Student: How does a binder grip a surface where charged side chains, which favor water, lie beside greasy ones and exposed backbone? That is the problem on this VapC9 PIN-like domain-containing protein from a Nitrososphaeria archaeon.

The target sequence is: MEALLDTSFLMLIAEVGRDIISIIEDRLNDRLEPVVIKSVIDELVEISRRGGKRALIAKTALKVASSMKRIDSGIDVSTDEQLVRLSREMGVIVITSDFEMSRRLRESGCRYIYVNKRGEVYLNL

The starting nanobody is: QVQLQESGGGLVQPGGSLRLSCAASGSISSFYIIGWYRQPPGKQREWVATINPRGTTYYADSVKGRFAISRDNAKNTVYLQMNDLKPEDTAVYYCNALSKGSRSWGQGTQVTVSS

The two are predicted to dock like this:
């Protein structure tokens, strides 16, 4: 199944070094096909320029994302809004580790997966 | 970049029906999504309906049960059947397609629901 990954989740994957995608696949009993939008890549690039530990994590996240399917939403709005609109239009899930984003997805009627900083997976499908 | 051309808009009374068509200049089977947006007077453009390459359909809550999207891959055309039309459905309707590198928009067709 295809899944849109946000910046927070890519940062989480890059930071913790665990194969969180495999953990999600086991919970779903299905394979994930990660999709990353240009706006998320642009956010990671901005973070990578700031220096410090977060910048190093963002550089790793960019490397992880480099093997993933990439699309451009074609909509000039915030990254969070692009993900909400694409999720509805494409009928695809969003994976996030940002709790506020998970609330926005829920309020927007999107199917999503929330992963907290400890790697615990919460399904709202 | 694919060119999209809408047709089928017009004036209709409340409770009436219209069928919109969107003709694409290229194969629609290669798009991630193709579908319809609308822009009501003085409002932002809003999503209406989409159809994917496998024929799965998705609808905004405001049109679910009244509108039906379909596709004819041989004709490279997507249709929007609009039934039980209401004054709040008045808008310019845009065909929209998403491919790998870009989103394409049609020029729009006016739908007016008024007595």
């Amino acid at each position: 199944m295809e899944a849109l990954l946000d910046t927070s989740f890519l940062m989480l994957i890059a930071e913790v070094g665990r194969d969180i995608i495999s953990i999600i696949e086991d919970r779903l009993n299905d394979r994930l096909e990660p999709v990353v939008i240009k706006s998320v890549i642009d956010e990671l690039v901005e973070i990578s320029r700031r220096g410090g530990k977060r910048a190093l994590i963002a550089k790793t996240a960019l490397k992880v994302a480099s093997s993933m399917k990439r699309i451009d939403s074609g909509i000039d709005v915030s990254t969070d809004e692009q993900l909400v609109r694409l999720s509805r239009e494409m009928g695809v899930i969003v994976i996030t580790s940002d709790f506020e984003m998970s609330r926005r997805l829920r309020e927007s009627g999107c199917r999503y997966i929330y992963v907290n900083k400890r790697g615990e997976v919460y399904l709202n499908l | 970049q694919v060119q999209l051309q809408e047709s089928g808009g017009g004036l209709v009374q409340p409770g009436g029906s219209l069928r919109l068509s969107c003709a694409a200049s290229g194969s629609i089977s290669s798009f991630y999504i193709i579908g319809w947006y609308r822009q009501p007077p003085g409002k932002q453009r809003e999503w209406v309906a989409t159809i994917n390459p496998r024929g799965t359909t998705y609808y905004a809550d405001s049109v679910k049960g009244r509108f039906a999207i379909s596709r004819d891959n041989a004709k490279n055309t997507v249709y929007l059947q609009m039934n039980d039309l209401k004054p709040e459905d008045t808008a310019v309707y845009y065909c929209n397609a998403l491919s790998k590198g870009s989103r394409s928009w049609g020029q729009g067709t006016q739908v007016t629901v008024s007595s």

Tutor: It needs polar partners and nonpolar cover close together. Every structure and binding change we discuss is a computed prediction rather than a measurement. Numbering runs sequentially along each chain, without an antibody scheme.

Initially, binder Y37 hydrogen-bonds to target E89, T50 bonds to that glutamate's backbone, and R103 pairs with its charge. Binder I33, W47 and Y58 rest against the target stretch from R88 to G91, while binder Y32 lies on target K69 and I71. Each trial starts from the best design so far, the baseline.

Student: What's the binding outcome of T50N?

Tutor: A large predicted reduction. Threonine in CDR2 nestles against target E89 and bonds to its backbone, whereas the variant has no reliable placement. Asparagine can also hydrogen-bond, so threonine's shorter reach and branched shape may be what fits here.

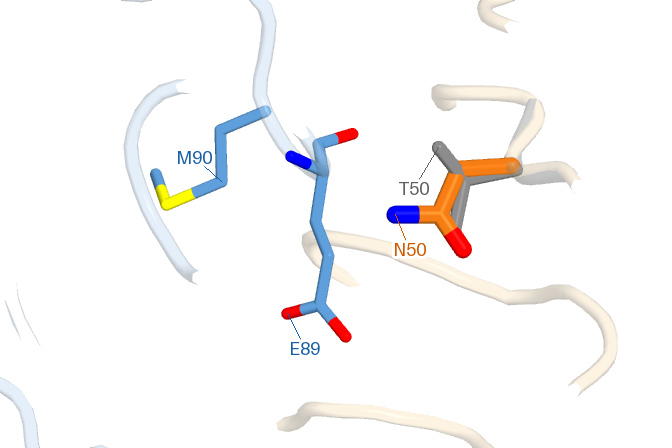
T50N is laid onto the baseline pose near target E89 and M90, with the old side chain gray, the new one orange and target residues blue. Here and below, any dashes link polar atoms that lie close in one sampled model; some don't hold up in repeat predictions, and the text doesn't count them.

Student: Could Y32D, I33T and R103K together give the binder a tighter hold?

Tutor: No, a looser hold is predicted. The originals meet target K69 and I71, E89 and M90, and S73 through I75 plus E89, respectively. No trustworthy pose emerges for the variant. Losing nonpolar surface or arginine's broad bonding group could matter, but this trial cannot separate them.

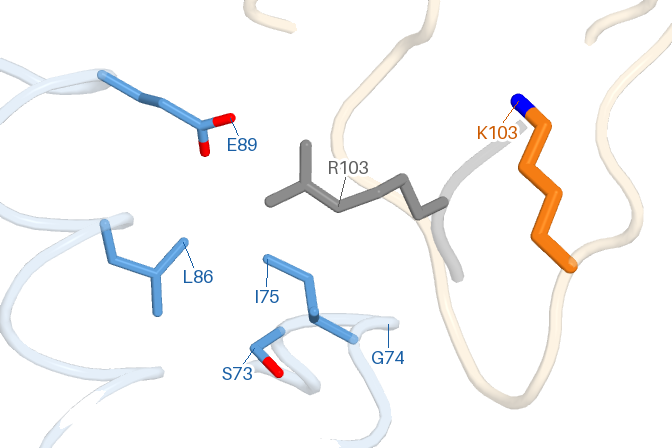
R103K is overlaid on the baseline pose beside target S73, G74, I75, L86 and E89.

Student: Would you expect I33Y to help this binder engage the target?

Tutor: No, it is expected to hinder engagement greatly. Isoleucine in CDR1 sits against target E89 and M90, and with tyrosine the binder's position becomes uncertain. The larger ring probably crowds a space suited to a compact hydrocarbon.

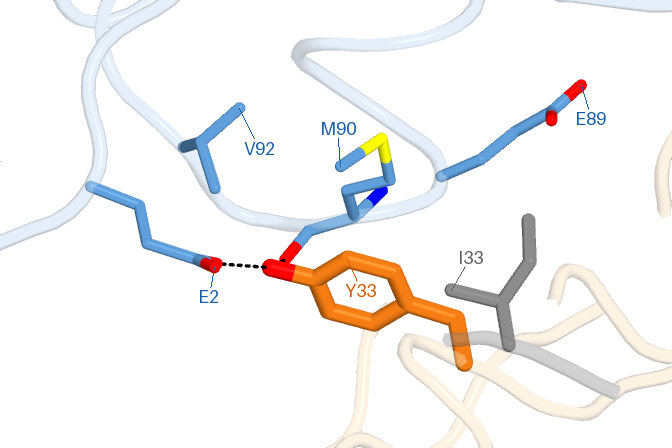
I33Y is shown with target E2, E89, M90 and V92.

Student: What does P53R do to binding?

Tutor: It brings a predicted improvement and enters the baseline. Neither proline nor arginine at this CDR2 position keeps contact with the target, but binder K100 gains a backbone-to-backbone hydrogen bond with target D72. The benefit may be indirect, through how the loops settle.

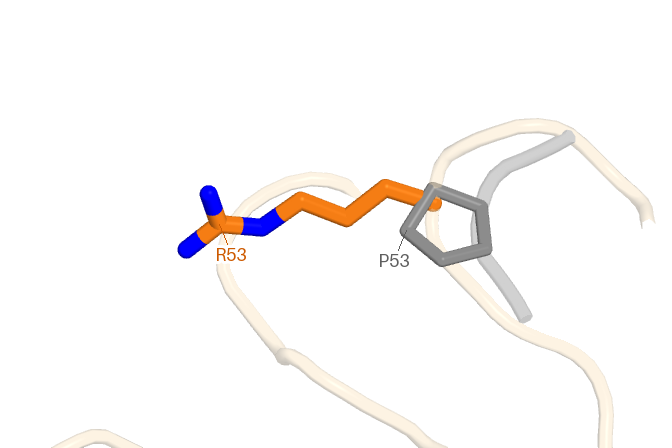
P53R is shown with no target residue near enough to draw.

Student: Could S30R, Y32R and N52D tighten the hold?

Tutor: Yes, the modelled hold is tighter, and all three carry forward. In CDR1, Y32 rests on target I71, while R32 forms a salt bridge with target E2 and leans on M90. Arginine offers both a charged tip and a hydrocarbon stem, though it also approaches the like charge of target K69. Binder positions 30 and 52 have no lasting contact before or after. The bridge is a plausible explanation, but no substitution is isolated.

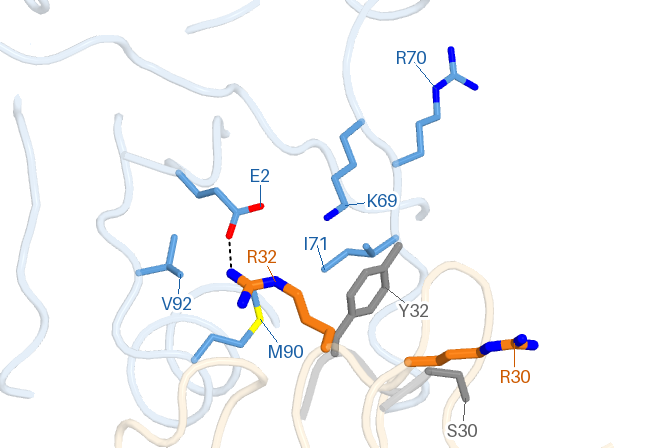
Y32R and S30R are shown with target residues including E2, K69, I71 and M90.

Student: Would you expect I33V, T50K and Y58H to aid engagement?

Tutor: No, predicted engagement falls sharply. The baseline residues cover target E89, M90 and G91, and the variant cannot be placed with confidence. Valine trims the packing surface, lysine replaces a short hydrogen-bonding group with a long charged one, and histidine offers a smaller, more polar ring. Any could contribute.

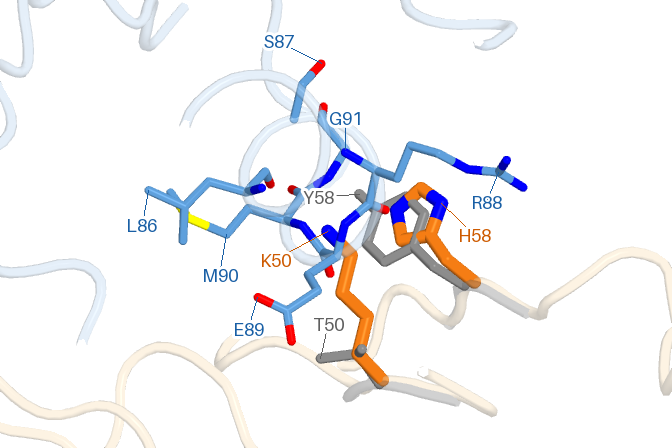
Y58H and T50K are overlaid on the baseline pose along target L86 through G91.

Student: What's the binding outcome of I33H, Y58N and R103M?

Tutor: A large computed reduction, with no dependable pose. Methionine cannot reproduce binder R103's salt bridge to target E89, while histidine and asparagine are more polar than the residues covering target M90. The blame cannot be divided among them.

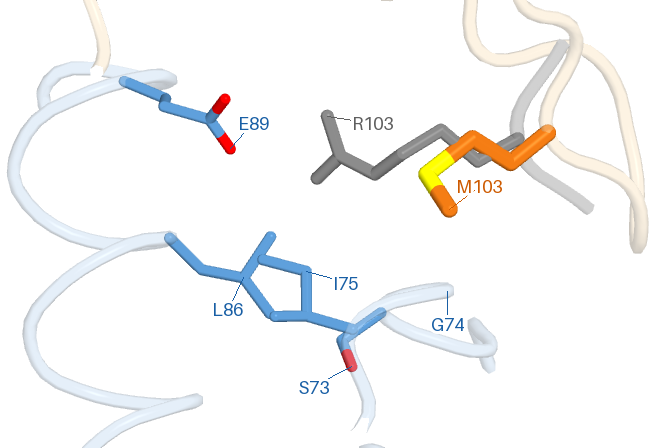
R103M is superimposed on the baseline pose near target S73, G74, I75, L86 and E89.

Student: Could I34L give a tighter hold?

Tutor: No, the predicted hold is looser. Neither side chain at this CDR1 position steadily touches the target, so the contacts do not explain the loss.

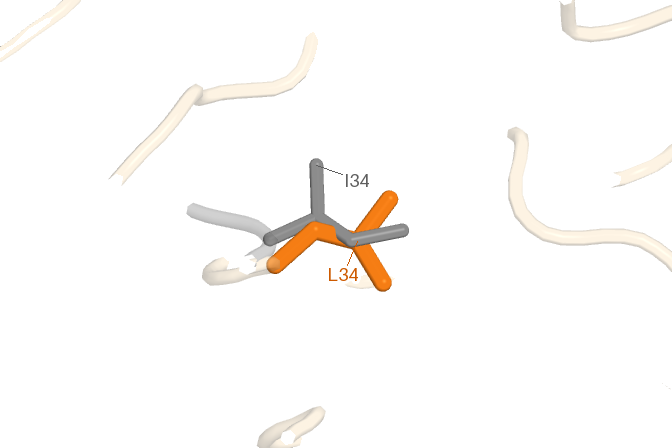
I34L appears with no target residue within drawing range.

Student: Would you expect R103S to help?

Tutor: No, it should hinder engagement severely, according to the prediction. This CDR3 arginine hydrogen-bonds to the backbone of target S73, lies along G74 and I75, and pairs with E89. The serine variant has no convincing placement. Changed alone, the position appears to need reach and charge that serine lacks.

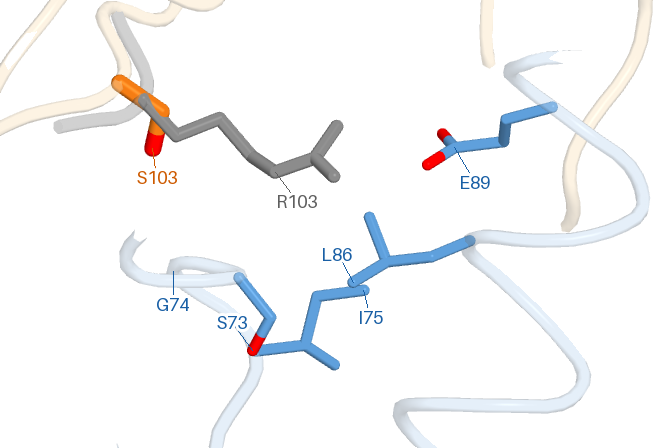
R103S is laid onto the baseline pose with target S73, G74, I75, L86 and E89.

Student: What's the outcome of L98I?

Tutor: A predicted improvement in binding, so it joins the baseline. Leucine in CDR3 only grazes target I71, D72, S73, L86 and M90. Isoleucine brushes just L86 and M90, and binder R103 stops resting on target G74. These losses do not explain the gain, though branching nearer the backbone might shape the loop favorably.

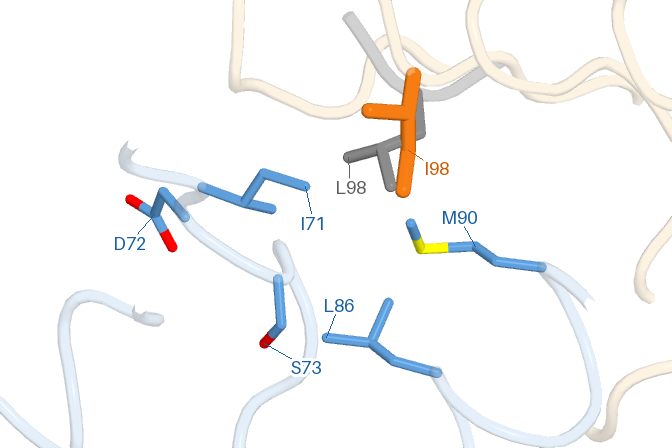
L98I is shown among target I71, D72, S73, L86 and M90.

Student: Could I34L tighten the hold on this new baseline?

Tutor: No, the computed hold is now much looser. Again, neither residue has a persistent target contact. Losing on both backgrounds suggests that isoleucine supports the binder's own structure, perhaps positioning neighboring I33.

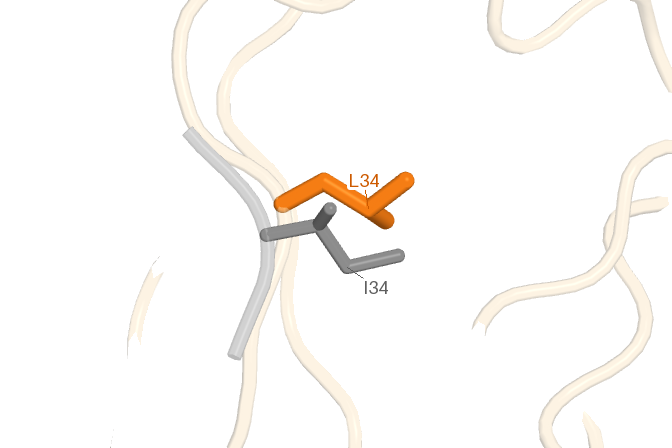
I34L is shown on this baseline, with no target residue close enough to include.

Student: Would you expect Y58F to improve engagement?

Tutor: No, a large setback is predicted. Tyrosine in CDR2 lies against target M90 and G91. With phenylalanine, the pose shifts and the ring has no stable target contact. Only a hydroxyl is removed, so that group may help orient the ring, although no specific hydrogen bond to the target accounts for it.

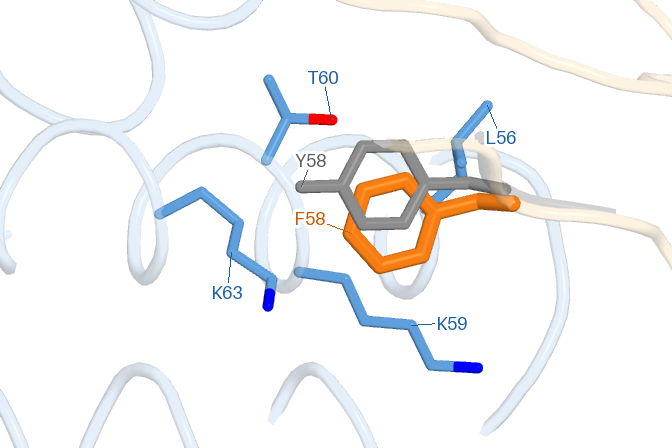
Y58F is shown near target L56, K59, T60 and K63, with the old binder laid onto the new pose.

Student: What's the binding outcome of F31I?

Tutor: A predicted reduction. This swaps a CDR1 aromatic ring for a smaller branched chain. Neither maintains contact with the target, leaving the cause unclear.

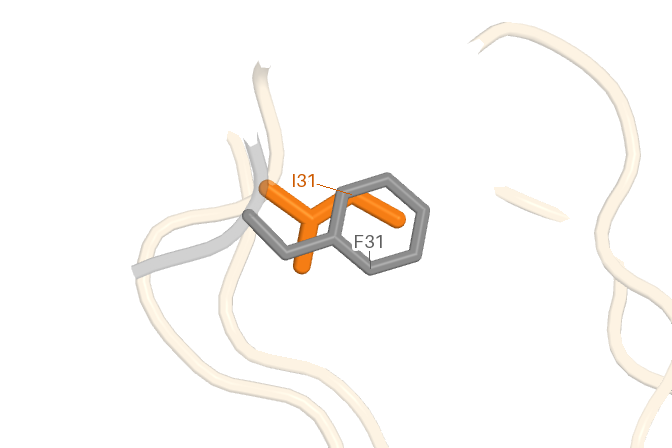
F31I is shown without target residues, none being close enough to draw.

Student: Could T50D give the binder a firmer hold?

Tutor: No, a far weaker hold is expected, and the pose is unresolved. Aspartate would bring negative charge beside target E89 and remove the hydroxyl available to bond with its backbone. Since neutral asparagine also fares badly, losing threonine's particular geometry is a likelier common cause than repulsion alone.

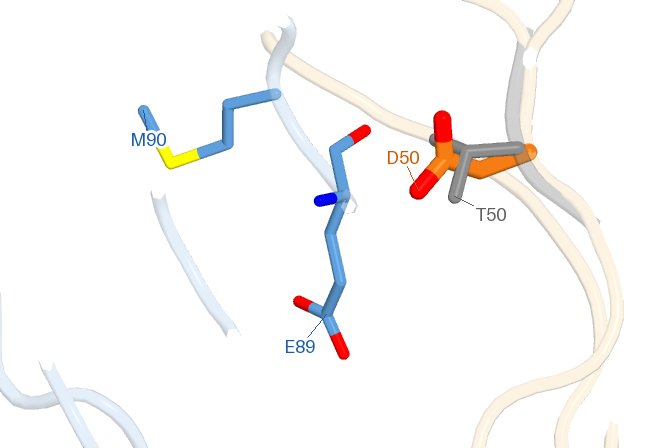
T50D is overlaid on the baseline pose next to target E89 and M90.

Student: Would you expect Y58R to help the binder engage?

Tutor: No, it is predicted to hinder engagement. Arginine still lies against target M90 and G91, as tyrosine does. Its flat, polar end may imitate the tyrosine side chain imperfectly, so touching the same residues need not mean fitting equally well.

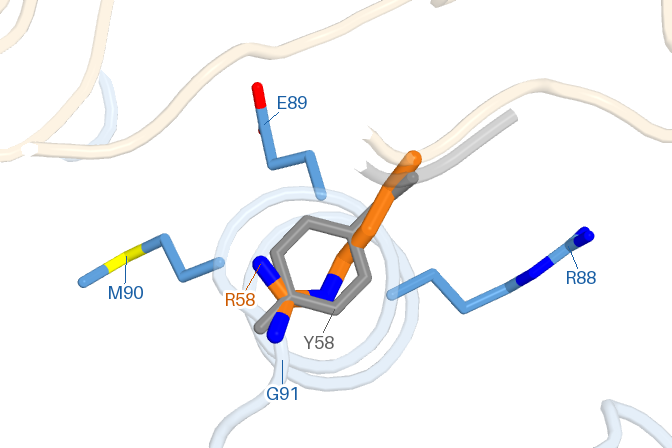
Y58R is shown beside target R88, E89, M90 and G91.

Student: How does binding fare with Y58L?

Tutor: The prediction is a large reduction. The binder adopts a different pose, with leucine meeting target V35, K69 and I71 in place of tyrosine's M90 and G91. Together with phenylalanine, this suggests that being hydrophobic is not enough here.

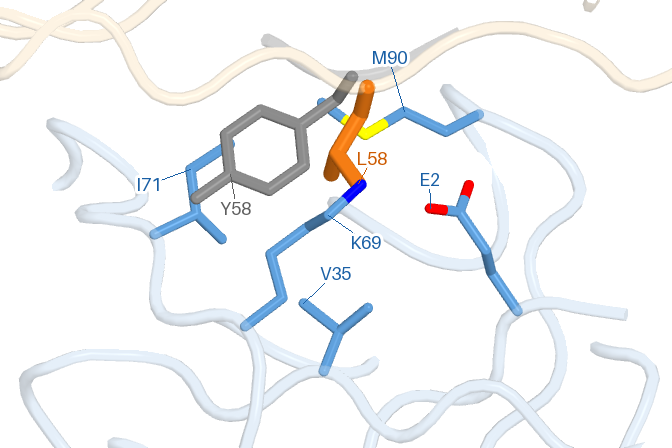
Y58L is shown with target E2, V35, K69, I71 and M90, with the old binder laid onto the new pose.

Student: Could Y58E strengthen the hold?

Tutor: No, the modelled hold is far looser. Tyrosine's packing against target M90 and G91 gives way to no credible pose. Glutamate lacks a broad face for packing, and its charge might also clash with nearby target E89.

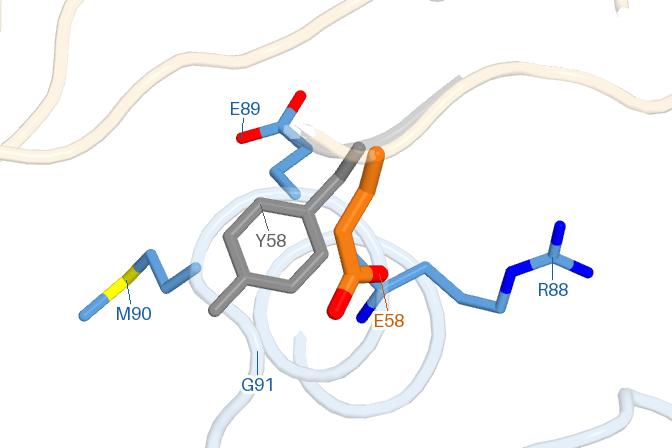
Y58E is superimposed on the baseline pose by target R88, E89, M90 and G91.

Student: Which design comes out best overall?

Tutor: The one carrying S30R, Y32R, N52D, P53R and L98I. It is predicted to bind far better than the start, with moderate confidence in its interface.

Its sequence is: QVQLQESGGGLVQPGGSLRLSCAASGSISRFRIIGWYRQPPGKQREWVATIDRRGTTYYADSVKGRFAISRDNAKNTVYLQMNDLKPEDTAVYYCNAISKGSRSWGQGTQVTVSS

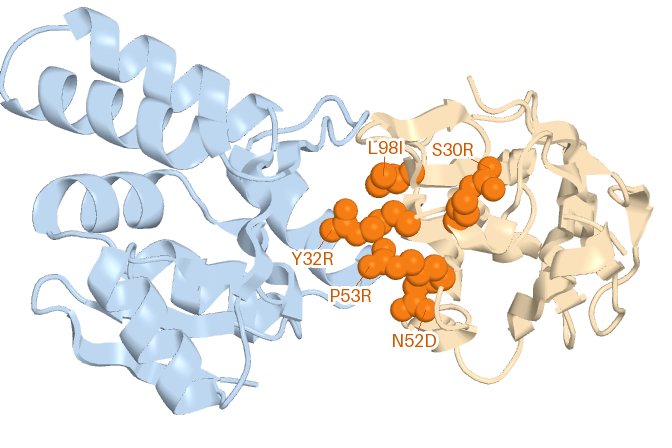
The final complex shows the target in pale blue and the binder in pale orange, with side chains that differ from the start as orange spheres.

Student: What does this target want from a binder?

Tutor: The predictions favor surrounding target E89 and covering M90. Binder Y37 hydrogen-bonds to E89, a small threonine at 50 reaches its backbone, and a long arginine at 103 pairs with its charge while bonding to target S73's backbone. Compact I33 and aromatic W47 and Y58 supply the packing. Around that core, binder R32 pairs with target E2, binder D61 with target R88, and the backbone of binder G101 with that of target D72.

Where contact is light or absent, the predictions prefer binder F31, I34, R53 and I98, with R30 and D52 supported only as part of a group. They disfavor a bulky ring at 33, asparagine or aspartate at 50, a short neutral residue at 103, and every tested replacement for tyrosine at 58, even phenylalanine.